Scientist: The target is a SKP1-like protein, with this sequence: MSEAASPVVKLRSSDAEMFEVPEEVAYQSLTIKNMIEDTGTEAAIPLPNVSAKILSKVIEYCKFHVAAEQKVEDKPAKGEEEVKNYDNEFVKVDQGTLFELILAANYLNIKSLLDLTCLTVANMIKGKTPEEIRKTFNIPNDFTPEEEEEVRRENQWAFE

The starting binder is: GEEEIRILQYFLVYLGEVKEKLPGRSEEKIKKMLERYVEYLEKNGLDPRQAKAFFKIIDFVFQ

Folding the sequences together gives this model.
Amino acid sequence: MSEAASPVVKLRSSDAEMFEVPEEVAYQSLTIKNMIEDTGTEAAIPLPNVSAKILSKVIEYCKFHVAAEQKVEDKPAKGEEEVKNYDNEFVKVDQGTLFELILAANYLNIKSLLDLTCLTVANMIKGKTPEEIRKTFNIPNDFTPEEEEEVRRENQWAFE
Amino acid sequence: GEEEIRILQYFLVYLGEVKEKLPGRSEEKIKKMLERYVEYLEKNGLDPRQAKAFFKIIDFVFQ
């Protein structure tokens, strides 16, 4: 007779898809960890700001990093290289998904994911003009002249 | 959500505009101006967690 498996946490995405993850994977998110500590794991934890598509990617990321923690502790140089390689591949996604991952990392309070996605965005915009940035991320230039001036005014006091 | 993504998009374009319009200014001064802008946004209702992302992007751009 086998012993009980690690506790399982049920998560519900914004589009009502259900995910079951080991508690240790869920704990990578301070937001989810706090929810578990407050209300336990009997009911599914709703994540109204994270779609199933994005949540599945976040769970994959967290599973890898939980598994990698022991490897990095045992063999730091090799473990860190494996994490770097994984992270580099993980962020090879379309720009819309990258933005959603930033928002998810913010909402779920996953520091390493937030750092990874923000660094990725920073590298994509370094040395680019506003027009190049719009093209890189397919950002419409739909500001009226008035809206553009208002955005500038919000920081004009910093120049004086 | 969709509004939060729009705010992130505006920030990225604004970052590019500040760098473009202030050529020859030290990167240290430009970075400080962008940090003050994020502080202004946070004071005026920007979610602190999203502000955290904006500060990280600034730090990485000026690394």
């Amino acid at each position: 007779m086998s012993e009980a498996a690690s506790p399982v946490v049920k998560l519900r995405s914004s589009d009502a898809e259900m995910f079951e993850v080991p508690e240790e994977v869920a704990y990578q998110s301070l937001t989810i960890k706090n929810m578990i500590e407050d209300t336990g794991t009997e009911a599914a934890i709703p994540l109204p700001n994270v779609s199933a598509k994005i949540l599945s990617k976040v769970i994959e990321y967290c599973k890898f990093h939980v598994a990698a923690e022991q490897k990095v502790e045992d063999k730091p140089a090799k473990g860190e290289e494996e994490v770097k390689n994984y992270d580099n591949e993980f962020v090879k996604v379309d720009q819309g998904t990258l933005f959603e991952l930033i928002l998810a990392a913010n909402y779920l309070n996953i520091k390493s994911l937030l750092d990874l996605t923000c660094l990725t965005v920073a590298n994509m915009i370094k040395g680019k003009t506003p027009e190049e940035i719009r093209k890189t991320f397919n950002i419409p230039n739909d500001f009226t002249p008035e809206e553009e001036e208002e955005v500038r005014r919000e920081n004009q006091w910093a120049f004086e | 959500g969709e509004e939060e993504i729009r705010i992130l998009q505006y920030f990225l374009v604004y970052l590019g505009e500040v760098k473009e319009k202030l050529p020859g200014r030290s990167e240290e001064k430009i970075k400080k101006m962008l940090e003050r802008y994020v502080e202004y946004l946070e004071k005026n209702g920007l979610d602190p967690r999203q502000a955290k992302a904006f500060f990280k992007i600034i730090d990485f751009v000026f690394q």

Colleague: Every structure and binding outcome here is a computed prediction, and none is measured.

Scientist: Does E2G cost us anything in binding to the target?

Colleague: Yes, predicted binding falls sharply. The binder's Glu2, in helix 1, has no lasting contact with the target, and the mutant cannot be placed with confidence, so contacts don't explain the loss. Glycine may loosen the start of the helix.

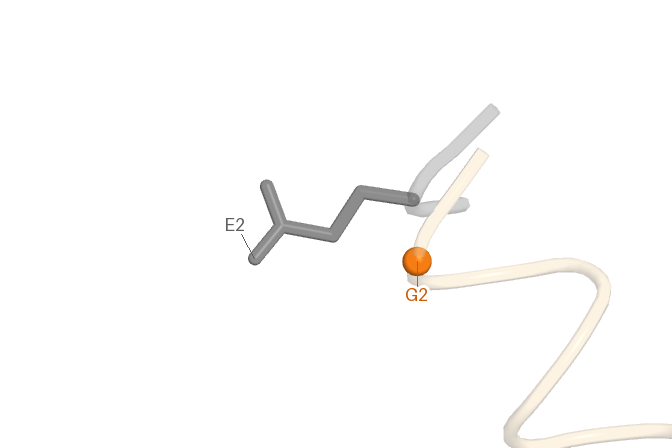
E2G, with no target residue near enough to draw; close-ups show old side chains in gray, new ones in orange and target residues in blue. Dashes in these pictures mark polar contacts in a single prediction; the text counts only contacts that most of the models share.

Scientist: Rate E17L: helps, hurts, or neutral?

Colleague: It hurts badly in the prediction. Glu17, in helix 1, rests against the target's Pro130, whereas the leucine mutant has no reliable pose. With the target's Arg134 and Arg152 nearby, this spot may suit a polar side chain.

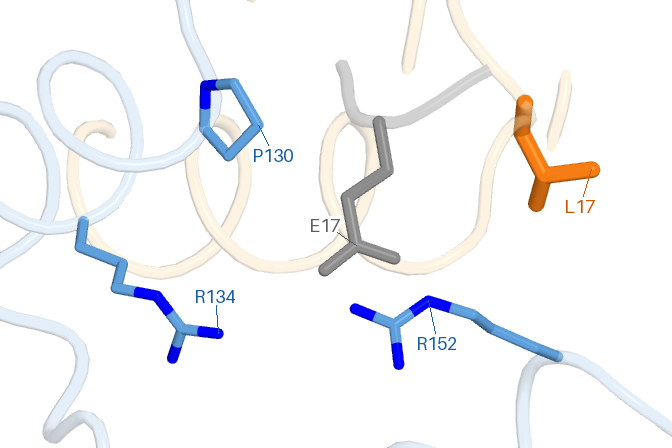
E17L overlaid on the parent's pose, with target Pro130, Arg134 and Arg152.

Scientist: I'm tempted to drop K56Y from the panel. Would that mean missing a better binder?

Colleague: No, drop it; predicted binding declines. Lys56, in helix 3, lies along the target's Leu114, Asp115 and Cys118 and forms a salt bridge with Asp115, despite the like charge of nearby Lys111. The mutant binds in a different pose, with tyrosine touching the target's Ile102 and Leu103 and hydrogen-bonding to Asn106. Perhaps the ring is too bulky for the original arrangement.

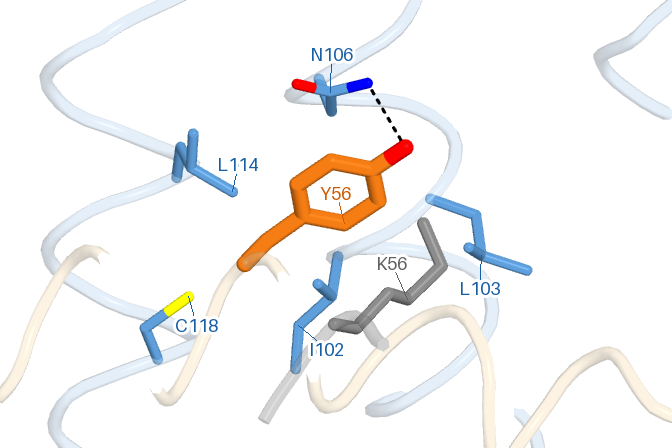
K56Y with the parent overlaid on the new pose, beside target Ile102, Leu103, Asn106, Leu114 and Cys118.

Scientist: Which better describes R49Q: a stronger binder than the parent, or a weaker one?

Colleague: A stronger one, as modelled, so it becomes the parent. Arg49, in helix 3, touches and hydrogen-bonds to the target's Asn106 and Tyr107. Glutamine gives up Tyr107 and hydrogen-bonds to the backbone of Asn106. A shorter, neutral side chain may fit this polar spot more comfortably.

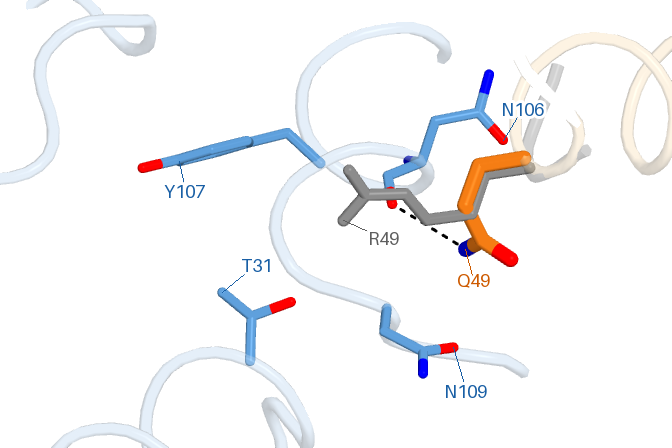
R49Q with target Thr31, Asn106, Tyr107 and Asn109.

Scientist: Is V18Y harmful or helpful?

Colleague: Very harmful, the prediction suggests. Val18, in helix 1, only grazes the target's Asn155, while tyrosine presses against it and adds a hydrogen bond. But the binder's Glu17 ends up near the target's Glu148, a like charge, and Gln49 loses its bond to the Asn106 backbone. Accommodating the ring may disturb the wider interface.

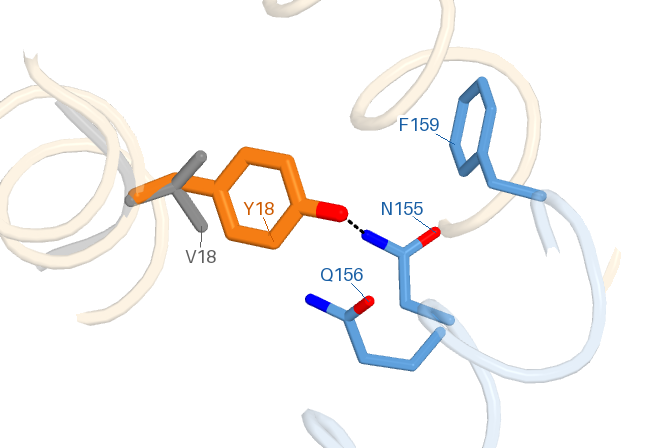
V18Y with target Asn155, Gln156 and Phe159.

Scientist: Does F60L weaken or strengthen binding?

Colleague: It greatly weakens predicted binding. Phe60, in helix 3, covers the target's Asp115, Cys118 and Leu119, and its backbone hydrogen-bonds to Lys126. Leucine keeps Cys118 and Leu119 and reaches Ala122, but loses the other two, and Gln49's bond to Asn106 goes too. With these neighbouring residues, the smaller side chain seems to fill the site less well.

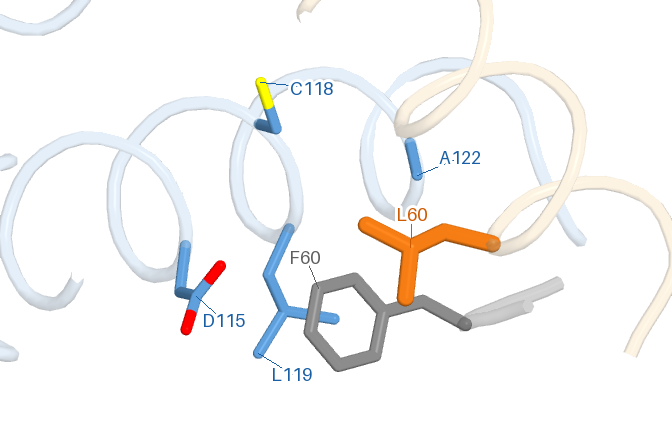
F60L with target Asp115, Cys118, Leu119 and Ala122.

Scientist: Does A53I cost us any binding?

Colleague: No, it is predicted to gain, and it joins R49Q in the parent. Ala53, in helix 3, just brushes the target's Ile102, Asn106, Leu114 and Cys118. Isoleucine makes firm contact with Ile102 and Asn106, probably filling space that alanine leaves empty. Gln49's bond to the Asn106 backbone disappears here as well, so losing it need not be costly.

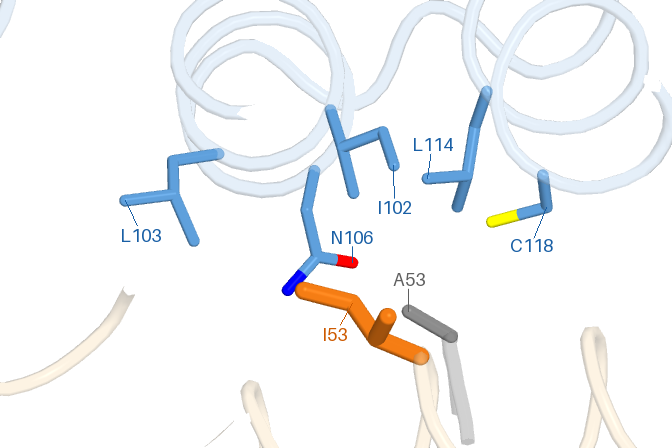
A53I with target Ile102, Leu103, Asn106, Leu114 and Cys118.

Scientist: How would you rate E20R?

Colleague: Neutral in the prediction, so the parent stays. Both side chains reach from helix 1 to the target's Pro130, and arginine adds a salt bridge with Glu131. Meanwhile the binder's Glu17 loses a salt bridge with the target's Arg134, so the changes may cancel.

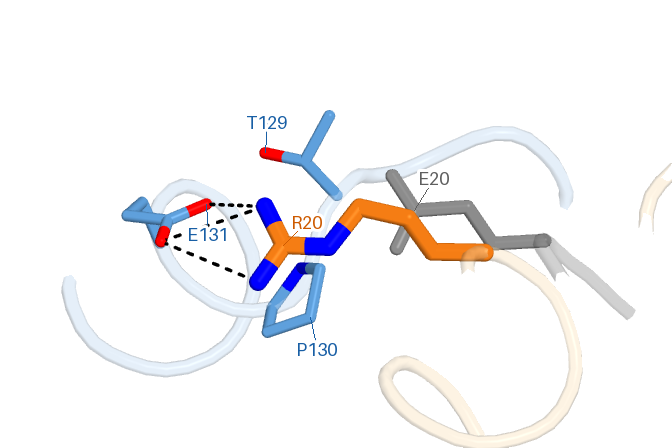
E20R with target Thr129, Pro130 and Glu131.

Scientist: If I drop K21E, am I missing a better binder?

Colleague: No, it is expected to bind about the same. Lys21, in helix 1, sits near the target's positively charged Arg152. Glutamate removes that pairing of like charges but forms no persistent contact. The repulsion is presumably mild, perhaps screened by water.

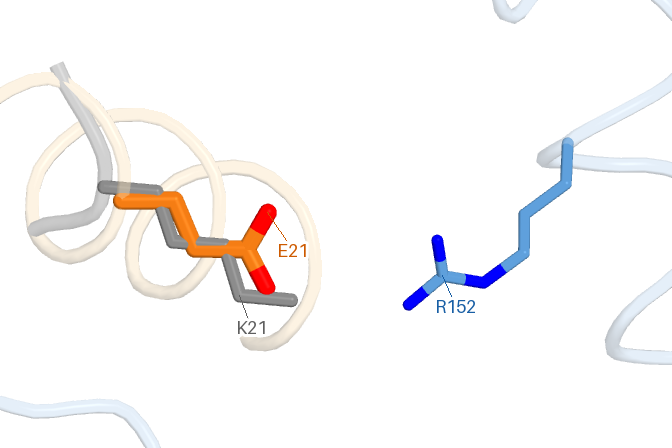
K21E with target Arg152.

Scientist: Is L15I/E20R/L22F a stronger binder than the parent, or a weaker one?

Colleague: Stronger, by prediction, and all three mutations are carried forward. In helix 1, Ile15 keeps leucine's contact with the target's Ile125, and Arg20 stays against Pro130 while bridging to Glu131. In the following loop, Phe22 takes over leucine's contact with the target's Phe159, pairing two aromatic rings. The binder's Val13 also gains contact with Pro130. E20R alone is neutral, so the gain may come from the hydrophobic changes or the combination; no single mutation can take the credit.

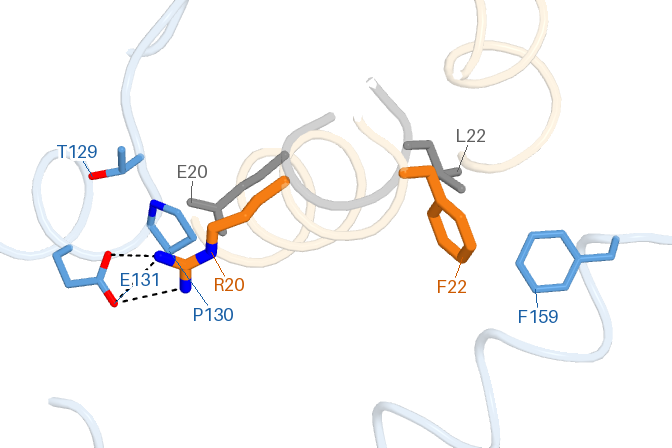
E20R and L22F with target Thr129, Pro130, Glu131 and Phe159.

Scientist: Is K56V/I57L/F60L harmful or helpful?

Colleague: Neither, going by the prediction, so the parent is unchanged. All three sit in helix 3. Val56 gives up the target's Leu114 and the Asp115 salt bridge, keeping only Cys118, but also escapes Lys111's like charge. Leu57 adds Val121 to its Cys118 contact. Leu60 touches Asp115, Cys118 and Leu119 without the backbone bond to Lys126. Elsewhere, the binder's Gln9 gains the target's Phe137, and Phe22 loses Phe159.

F60L alone is predicted to be very costly in an earlier parent, so its effect apparently depends on its surroundings. The salt bridge at position 56 also looks dispensable in this combination.

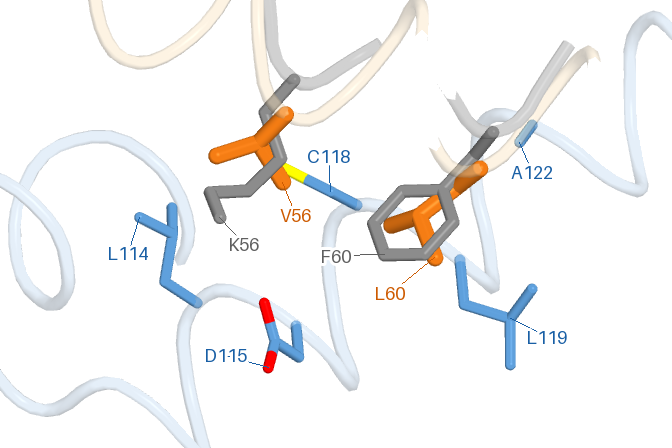
F60L and K56V with target Leu114, Asp115, Cys118, Leu119 and Ala122.

Scientist: Does F55R weaken or strengthen binding?

Colleague: Neither; predicted binding is steady. Position 55, in helix 3, makes no sustained contact with the target as either residue, which may explain its tolerance. The binder's Tyr14 loses its contact with the target's Val151 and its hydrogen bond to Asn155, at no evident cost.

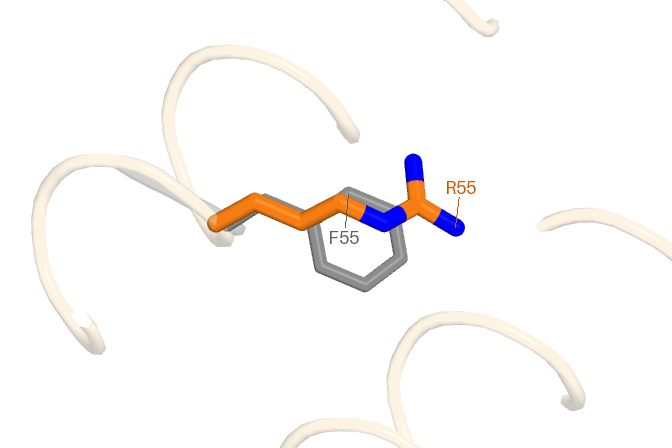
F55R, with no target residue near enough to draw.

Scientist: Does I57L by itself cost us anything?

Colleague: No, modelled binding holds. Isoleucine touches the target's Cys118 from helix 3, and leucine reaches Val121 as well. The two are equal in size and similarly hydrophobic, and the site seems to accept either.

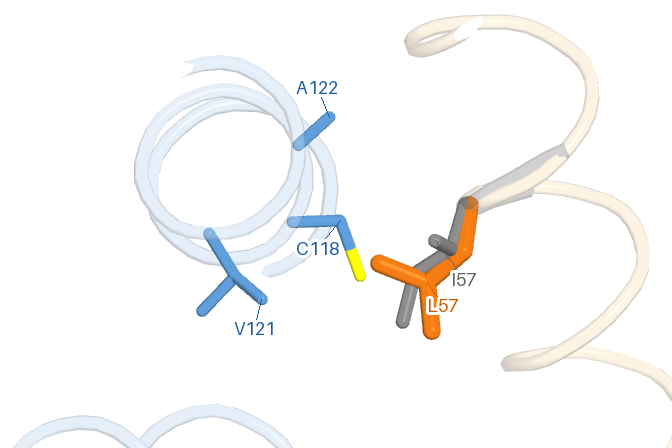
I57L with target Cys118, Val121 and Ala122.

Scientist: Rate Q9L: helps, hurts, or neutral?

Colleague: Neutral, as computed. Gln9, in helix 1, lies against the target's Phe99 and Ile139, and leucine adds Phe137. That looks like a natural hydrophobic match, but glutamine may already cover the patch adequately.

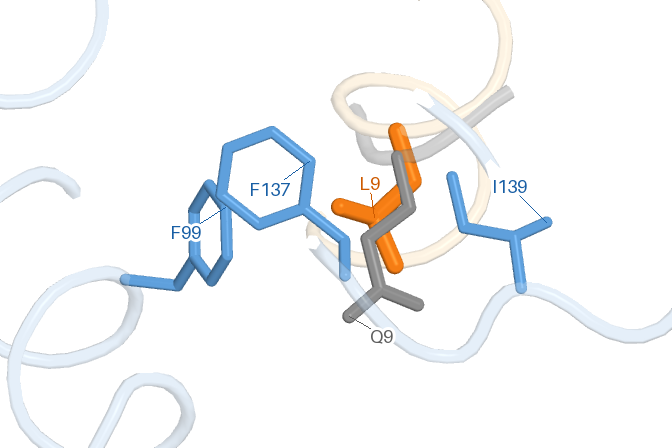
Q9L with target Phe99, Phe137 and Ile139.

Scientist: Would leaving out K52N mean missing a better binder?

Colleague: No, its predicted binding matches the parent's. Lys52, in helix 3, only skims the target's Asn106, Asn109 and Leu114, while asparagine hydrogen-bonds to Asn106. The binder's Tyr37 gains contact with the target's Asn155, but Lys56 fits less closely against Asp115. These small changes may balance out.

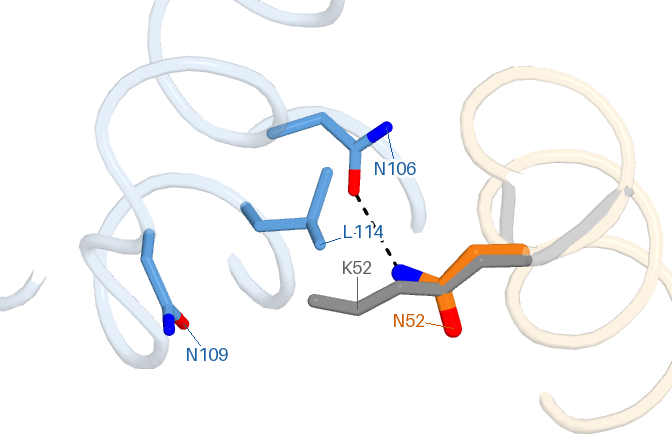
K52N with target Asn106, Asn109 and Leu114.

Scientist: And is E17Q stronger or weaker than the parent?

Colleague: Neither; it is predicted to bind equivalently. Glutamine keeps glutamate's contact with the target's Pro130. Set beside E17L, this suggests that the binder's position 17 needs polarity or a glutamate-like shape more than a negative charge.

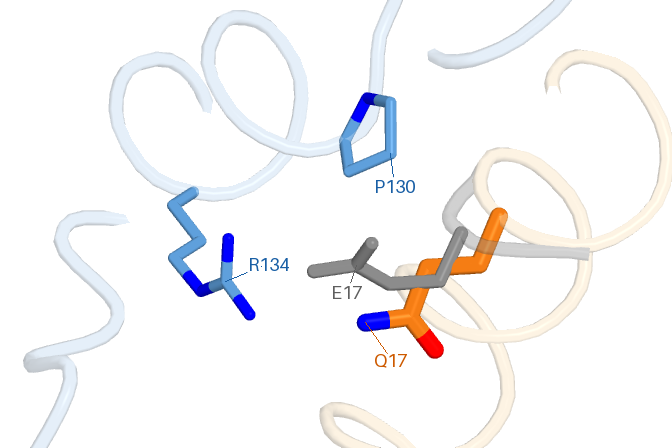
E17Q with target Pro130 and Arg134.

Scientist: Which design comes out best overall?

Colleague: The one carrying L15I/E20R/L22F/R49Q/A53I. It has a confidently modelled interface and is predicted to bind far better than the starting design. Its sequence is: GEEEIRILQYFLVYIGEVKRKFPGRSEEKIKKMLERYVEYLEKNGLDPQQAKIFFKIIDFVFQ

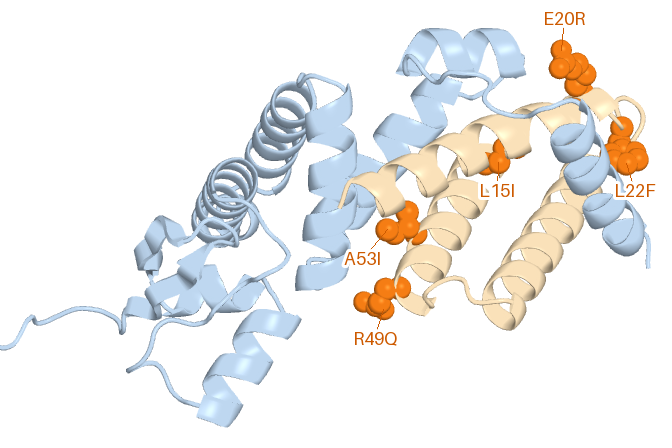
The final complex, with the target in pale blue, the binder in pale orange and side chains that differ from the start as orange spheres.

Scientist: So what does this target want from a binder?

Colleague: The predictions favor broad hydrophobic contact from helices 1 and 3. In helix 1, Ile5, Leu8 and Leu12 gather around the target's Phe99, and Ile15 meets Ile125. In helix 3, Ile53 fills in against the target's Ile102 and Asn106, isoleucine or leucine at 57 meets Cys118, Phe60 covers Cys118 and Leu119, and Val61 meets Ala122 and Ile125. Farther along the target, Phe159 and Trp157 are met by the binder's Phe22 and Tyr40. Several of these positions are never varied, so their roles rest on contacts alone.

Among the binder's polar positions, the predictions favor glutamine over arginine at 49, and glutamate or glutamine at 17. Positions 9, 20, 21, 52 and 55 each tolerate the substitution tried, and an extra salt bridge or hydrogen bond does not by itself promise a gain. They argue against glycine at 2, leucine at 17, tyrosine at 18 or 56, and shrinking Phe60 to leucine on its own.